# Designing a nanobody against a phage tail assembly chaperone

The target was a tail assembly chaperone from Caudoviricetes sp., possibly a single domain of it: MQKIKINATSIGREKPVVLPVTVANVKKTLEFQAKQYNDGKKLEKYFQDGQADTSDVDFLLDNNLVMANQLDNIVKYITDVLELTDEEVEKLNNASTNDVYTLSSEISSKFINPSGEEVEEGGTPSKPQQSINEH

The starting nanobody, numbered sequentially rather than by an antibody scheme, was: QVQLQESGGGLVQAGGSLRLSCAASGNIFGILHMGWYRQAPGKEREFVAGIRHLKTKYADSVKGRFTISRDNAKNTVYLQMNSLKPEDTAVYYCAAYDMFDVETYWGQGTQVTVSS

A model of the two together, with the target as the first chain:
Amino acid sequence: MQKIKINATSIGREKPVVLPVTVANVKKTLEFQAKQYNDGKKLEKYFQDGQADTSDVDFLLDNNLVMANQLDNIVKYITDVLELTDEEVEKLNNASTNDVYTLSSEISSKFINPSGEEVEEGGTPSKPQQSINEH
Amino acid sequence: QVQLQESGGGLVQAGGSLRLSCAASGNIFGILHMGWYRQAPGKEREFVAGIRHLKTKYADSVKGRFTISRDNAKNTVYLQMNSLKPEDTAVYYCAAYDMFDVETYWGQGTQVTVSS
Repeated sequence: MQKIKINATSIGREKPVVLPVTVANVKKTLEFQAKQYNDGKKLEKYFQDGQADTSDVDFLLDNNLVMANQLDNIVKYITDVLELTDEEVEKLNNASTNDVYTLSSEISSKFINPSGEEVEEGGTPSKPQQSINEH
Repeated sequence: QVQLQESGGGLVQAGGSLRLSCAASGNIFGILHMGWYRQAPGKEREFVAGIRHLKTKYADSVKGRFTISRDNAKNTVYLQMNSLKPEDTAVYYCAAYDMFDVETYWGQGTQVTVSS
């Protein structure tokens, strides 16, 4: 089974978390990405030629609501995929937004494009084996 | 903070092609969309092309000639510029809107010169 490794030190996991690339995990990831896209899409109405009036109160309120909902979806996604304990969820909710986004981005990108098989095209073998030895 | 670095500008004859790149770094995870703008001497900066996820938008003056794309693995946005005209001569700026700062960040710009 192809596997990925996740660095989750931001929530207190000192060793890389090894996750199988299953249909369930890929599906959760695709659904998560769709939710993030659809939330960001709600801001489209405010942009003219790539710019929004950042003094527009309606824009500012919707920007905050979209960001809050995206963060909520990120926490739920990480919790579900990593099977976080209540204590770890608490750490995640107290982490910086940058750390939360970075962790979700690492998990989601690795399920969509698992690294250990990205060879130079040559037909190098190898579906990744599960490995604890991570750099 | 988001930093943007453009590259790929230069001098090209009319009808030619250039590919601009914009690499994003820093706290990039709040970036909602990225785009390209240009400013010719004596004119206001104008929108050229934008990309958010898979959705693209183009100024009418460049439709069919320019293509914006993104490589998420490299956090880089590209502008492929074909069938260049002298009117495309400008400094091209990369821009990114960041939801956290509620602010647009700009690169320093790259010169594109199209000789007739």

All structures and binding effects described here are computed, not measured, and may be mistaken.

## Round 1: F29→L and F100→W

The binder's F29, in CDR1, lay against the target's Y101, T102 and S105, while F100, in CDR3, met target M67, T97 and Y101. Changing them to leucine and tryptophan was predicted to be deleterious, and the starting design remained the incumbent, the best so far.

L29 lost T102 but made a backbone hydrogen bond to Y101, and W100 exchanged T97 for L71. The binder moved, breaking the salt bridge from its K55 to target E44. The bulky tryptophan may have displaced it, although either mutation could be responsible.

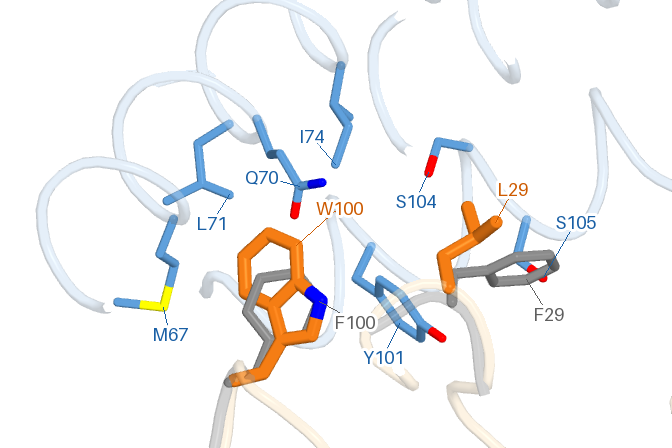
F29→L and F100→W near target M67, L71, Y101 and S105, with the old binder overlaid on the new pose, old side chains gray, new ones orange and target residues blue. Each close-up shows one of several predicted models, with close polar atoms joined by dashes; the discussion ignores those that don't recur across predictions.

## Round 2: H33→S and K57→M

H33 of CDR1 rested on target F47 and G50, and K57 of CDR2 formed a salt bridge with target D49. The calculation disfavored the double mutant.

S33 only grazed the histidine's partners, and M57 found no lasting contact. Two interactions had been given up with little in return, which probably explains the result.

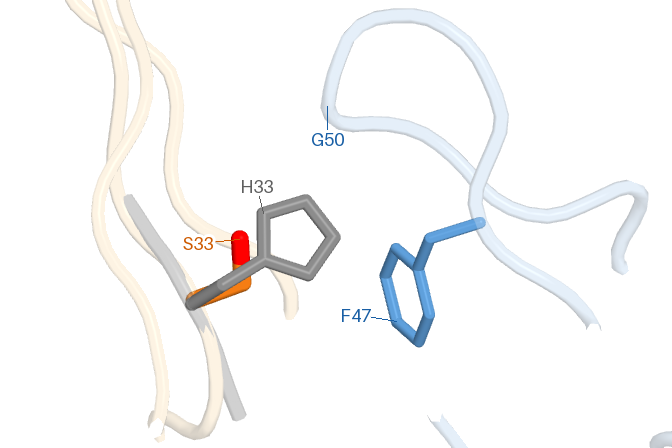
H33→S beside target F47 and G50, with the old binder overlaid on the new pose.

## Round 3: R52→L and K57→T

Both mutations removed a positive charge from CDR2. R52 had touched target K41 and formed a salt bridge with E44, while K57 had paired with D49. The variant was expected to be a stronger binder and became the incumbent.

L52 lay against target E44 and F47, and T57 reached Q48. As the binder resettled, its framework Y37 moved a hydrogen bond from the backbone of target D49 to that of Q51. Leucine plausibly suits the aromatic ring of target F47 and avoids placing a positive charge near K41. The credit cannot be divided, but the two salt bridges were dispensable here.

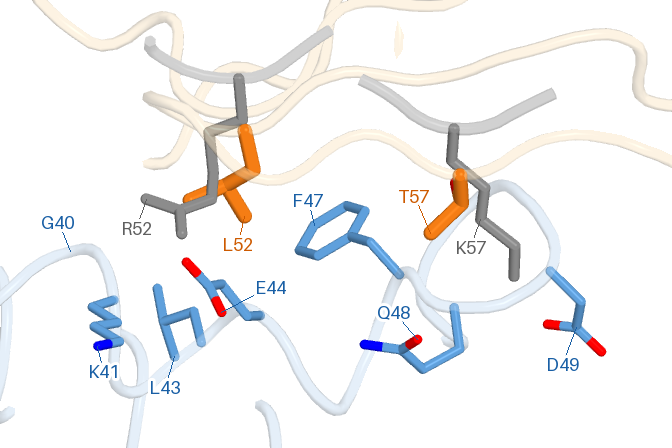
R52→L and K57→T among target K41, E44, F47, Q48 and D49.

## Round 4: L52→S and Y97→L

Serine replaced the new L52, which touched target E44 and F47. Leucine replaced Y97 of CDR3, which leaned on target F47 and F59 and hydrogen-bonded to N63. Together they were predicted to be strongly deleterious.

S52 made a hydrogen bond to E44 but no longer reached F47, and L97 kept only F47. Losing nonpolar contact at both positions, along with the bond to N63, was the likely cost.

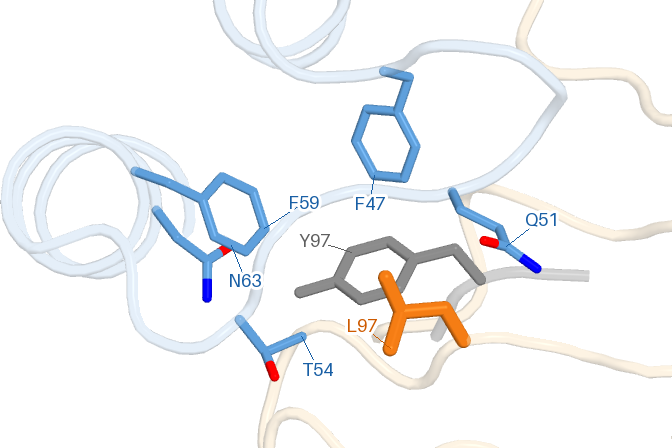
Y97→L with target F47, F59 and N63.

## Round 5: Y97→R

Here the binder's Y97, with its contacts to target F47, F59 and N63, was changed alone. The arginine variant was expected to be a much weaker binder.

It could not be placed reliably on the target, so its contacts are uncertain. Arginine can donate hydrogen bonds, but a flexible, charged chain is presumably a poor substitute for a ring beside two phenylalanines.

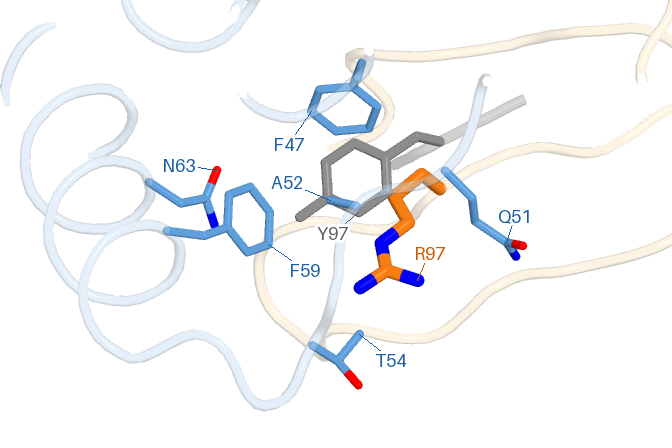
Y97→R near target F47, F59 and N63.

## Round 6: L52→K and K55→R

In the incumbent's CDR2, L52 touched target E44 and F47, and K55 also lay against E44. The calculation heavily disfavored lysine and arginine at these positions.

Both new residues formed salt bridges with E44, but position 52 lost target F47, and the binder's framework gave up contacts with G50 and Q51. Exposed salt bridges often contribute little because water competes for the charges, and these apparently did not repay what was lost.

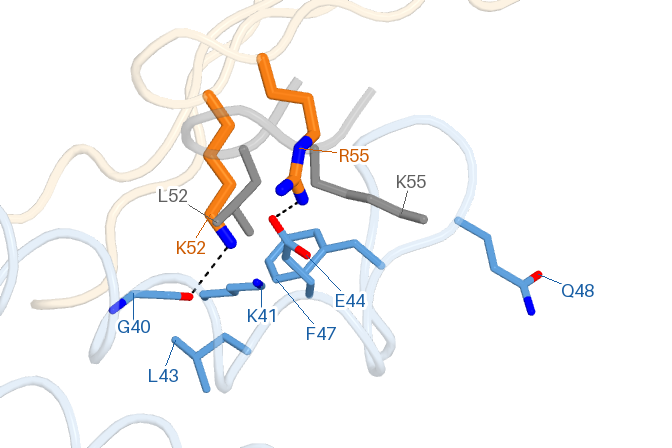
L52→K and K55→R around target K41, E44 and F47.

## Round 7: Y97→H and F100→Y

Two CDR3 rings were exchanged: Y97, which met target F47, F59 and N63, and F100, which met M67 and Y101. The predicted effect was severely deleterious.

No trustworthy arrangement of the complex emerged. Histidine may be too short to do the tyrosine's work, and a hydroxyl at position 100 may be unwelcome beside M67, but this round could not separate the two.

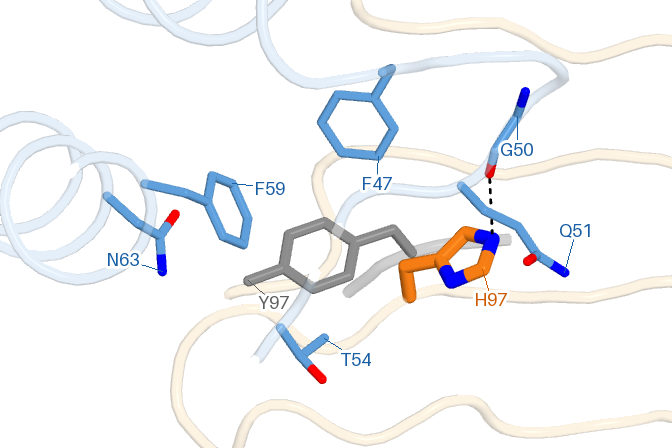
Y97→H near target F47, F59 and N63.

## Round 8: F29→H and Y97→I

The binder's F29 sat on target Y101 and T102, and its Y97 still spanned F47, F59 and N63. With histidine and isoleucine in their places, the design was expected to bind more weakly.

H29 kept Y101 and hydrogen-bonded to T102. I97, like leucine earlier, held only F47. The repeated loss of F59 and N63 suggests that hydrophobicity alone is not enough at position 97.

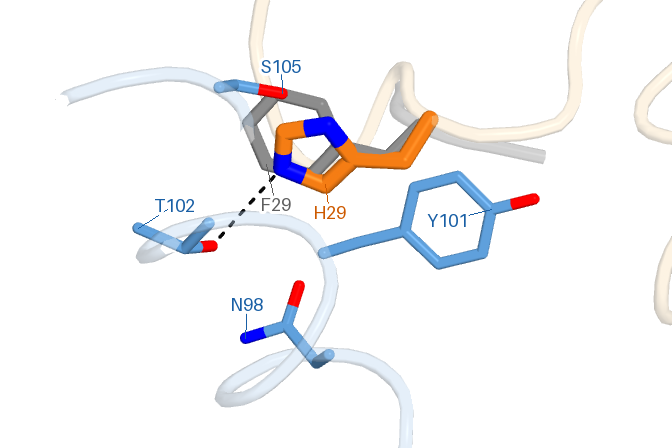
F29→H beside target Y101 and T102.

## Round 9: M99→L

M99 of CDR3 hydrogen-bonded through its backbone to target N63, while its side chain touched V66 and M67. Leucine was predicted to be neutral, and the incumbent kept its methionine.

L99 preserved the backbone bond and the V66 contact. It lost M67, while the neighboring binder residue F100 gained target L71. A nonpolar side chain of similar size appeared to serve about equally well.

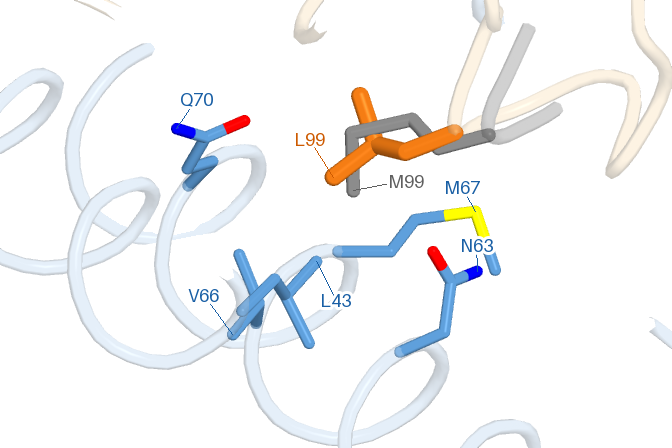
M99→L with target N63, V66 and M67.

## Round 10: L32→P and L52→R

Proline replaced L32 of CDR1, which touched target L43, and the original arginine replaced L52, which touched E44 and F47. The calculation strongly disfavored this combination.

The binder's position was too uncertain for contacts to be assigned. Since the starting design had accommodated R52, suspicion falls on proline, which restricts the backbone and could distort CDR1, although it was not tested alone.

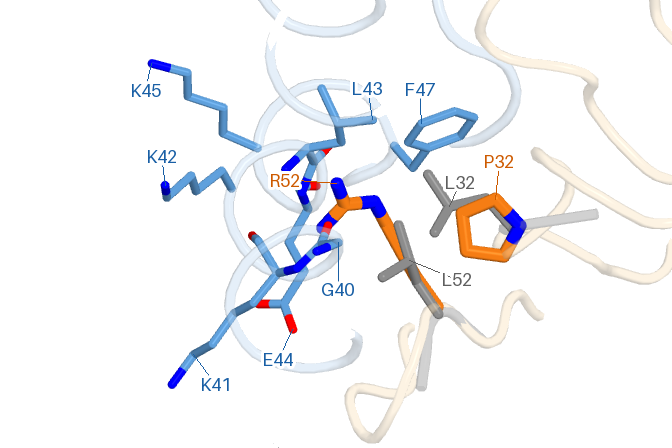
L32→P and L52→R near target L43, E44 and F47, with the variant overlaid on the earlier design's pose.

## Round 11: M99→W

The binder's M99, which met target N63, V66 and M67, was next changed to tryptophan. A far weaker binder was expected.

W99 touched N63 and M67 but lost V66 and the backbone hydrogen bond. The binder also shifted, separating its Y37 from target Q51. Given that leucine had been tolerated, the large ring probably kept the CDR3 backbone from seating against this helix.

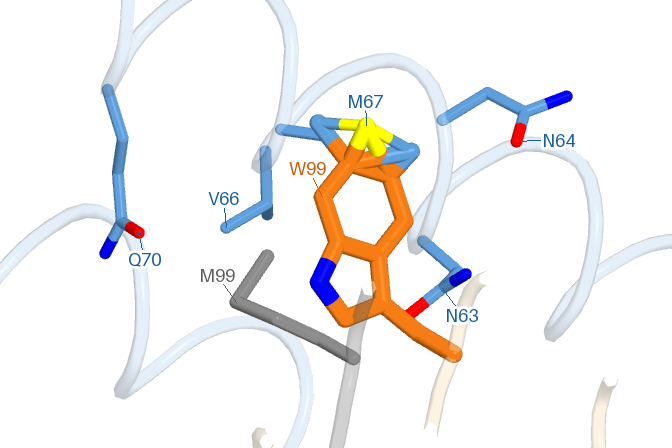
M99→W with target N63, V66 and M67.

## Round 12: F100→L

The binder's F100 lay against target M67 and Y101. Leucine here was predicted to be beneficial, and this variant took over as the incumbent.

L100 itself touched only M67. However, the binder repositioned so that G26 and I28 of CDR1 made backbone hydrogen bonds to target N98, and I28 reached Y101, at the cost of a few contacts elsewhere. Similar gains had appeared in disfavored variants, so they cannot be the whole explanation. A smaller side chain may simply fit better, consistent with the poor showing of the pairs containing W100 or Y100.

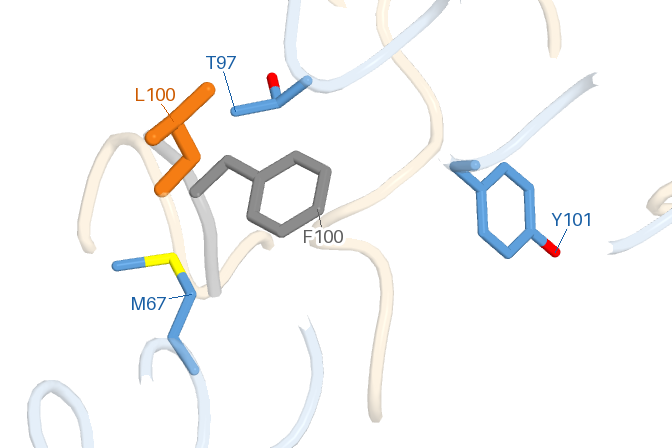
F100→L near target M67, T97 and Y101.

## Round 13: N27→D and I51→T

N27 of CDR1 touched target N98, and I51 of CDR2 just brushed E121 and G122 near the target's C-terminus. The mutations came out as neutral in the calculation and were not carried forward.

D27 made only faint contact with N98, and T51 had no consistent partner, while the binder's K55 regained its salt bridge with target E44. Both mutated positions seemed peripheral.

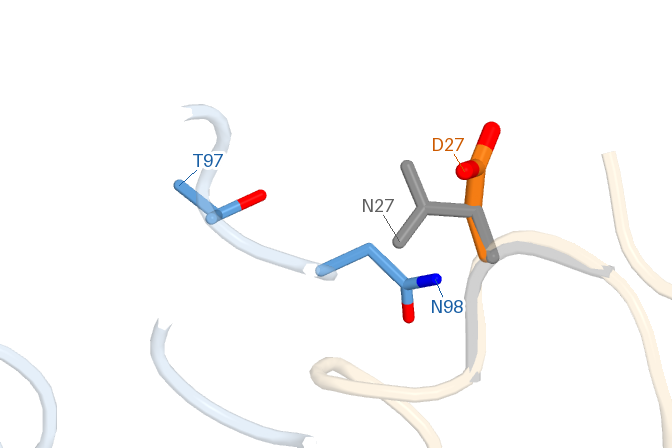
N27→D beside target T97 and N98.

## Round 14: Y97→H

Histidine was now tried alone at binder position 97, where tyrosine still engaged target F47, F59 and N63. It was predicted to be highly deleterious.

H97 lost all three partners and merely skimmed G50 and Q51, and the surrounding interface rearranged. A ring as such was evidently insufficient. The site seems to need tyrosine's combination of reach, aromatic surface and hydroxyl group.

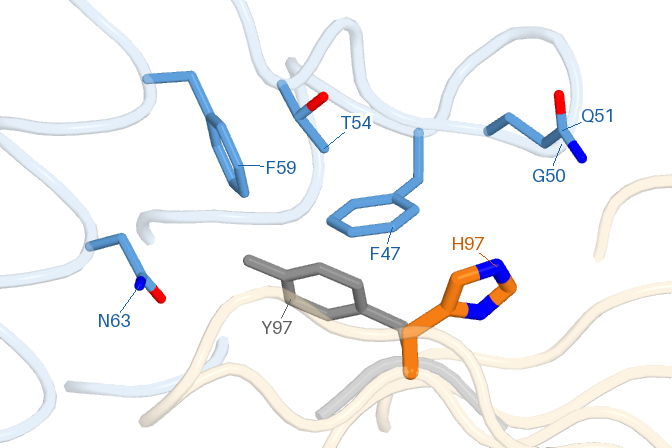
Y97→H among target F47, G50, Q51, F59 and N63.

## Round 15: F29→N and L32→S

In the incumbent, F29 nestled among target M67, L71, I74, T97 and Y101, and L32 touched L43 and F47. Making both positions polar was disfavored by the calculation.

N29 hydrogen-bonded to N98 and T102 and kept Y101, but S32 had no stable contact, and the binder's G26 and I28 lost their bonds to N98. The new hydrogen bonds probably could not compensate for the lost hydrophobic burial.

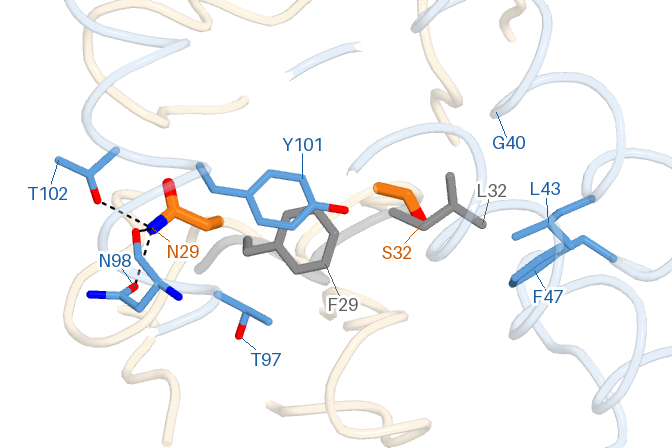
F29→N and L32→S with target L43, F47, N98, Y101 and T102.

## Round 16: F29→I and H53→Q

Isoleucine replaced F29 in that same largely nonpolar patch, and glutamine replaced H53 of CDR2, which rested on target Y37 and G40. The variant was expected to bind more strongly and became the incumbent.

I29 settled on target N98, Y101 and T102. Q53 kept both of the histidine's contacts and added a hydrogen bond to the backbone of target Y37. The binder's G26 and I28 let go of N98, but its L54, M99 and L100 gained target Y37, V66 and Y101, respectively. Either the added bond or a better fit at position 29 could account for the gain.

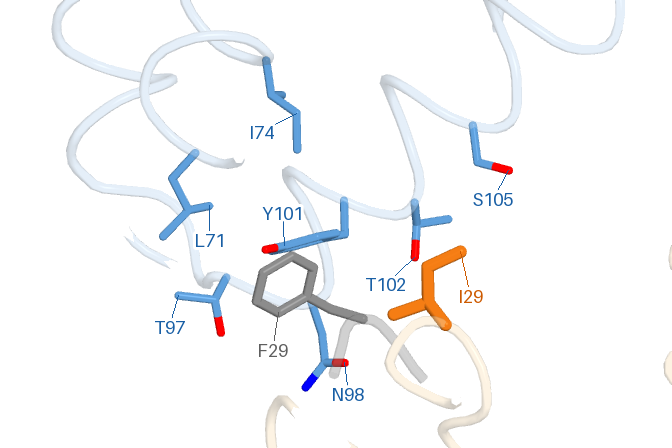
F29→I near target N98, Y101 and T102.

## What the target wants from a binder

The best design carried F29→I, R52→L, H53→Q, K57→T and F100→L. It had a confidently modelled interface and was predicted to be a much stronger binder than the starting nanobody: QVQLQESGGGLVQAGGSLRLSCAASGNIIGILHMGWYRQAPGKEREFVAGILQLKTTYADSVKGRFTISRDNAKNTVYLQMNSLKPEDTAVYYCAAYDMLDVETYWGQGTQVTVSS

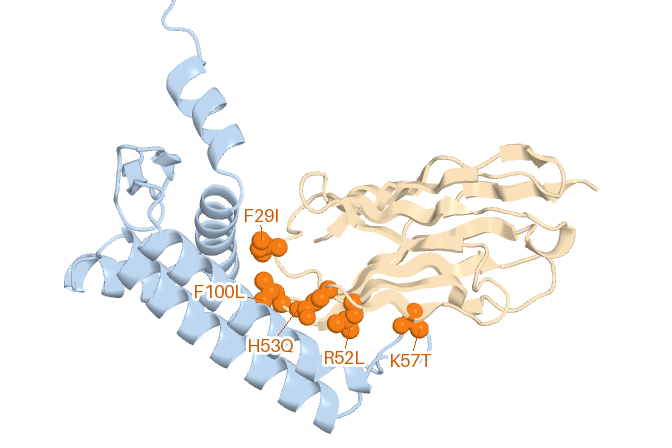
The whole final complex, with the target pale blue, the binder pale orange and side chains that differ from the start shown as orange spheres.

The predictions most clearly favor tyrosine at binder position 97, against target F47 and F59 and hydrogen-bonded to N63. Every variant that replaced it fared worse. Nearby, they favor medium-sized nonpolar side chains: methionine or leucine at 99, preserving the backbone bond to target N63, and leucine at 100, against M67 and Y101.

The remaining preferences rest on paired mutations and are less certain. The calculation favored leucine at binder position 52 against target E44 and F47, glutamine at 53 by target Y37, and isoleucine at 29 on Y101. It also supported keeping the binder's L32 on target L43 and H33 on target F47 and G50. The framework's Y37 and F47 covered the target's D49–Q51 loop, but were never varied.

The predictions argue against large rings at 99 or 100, proline or serine at 32, and giving up nonpolar contact to gain salt bridges or hydrogen bonds. Overall, they favor close-fitting hydrophobic side chains supported by a few well-placed polar bonds.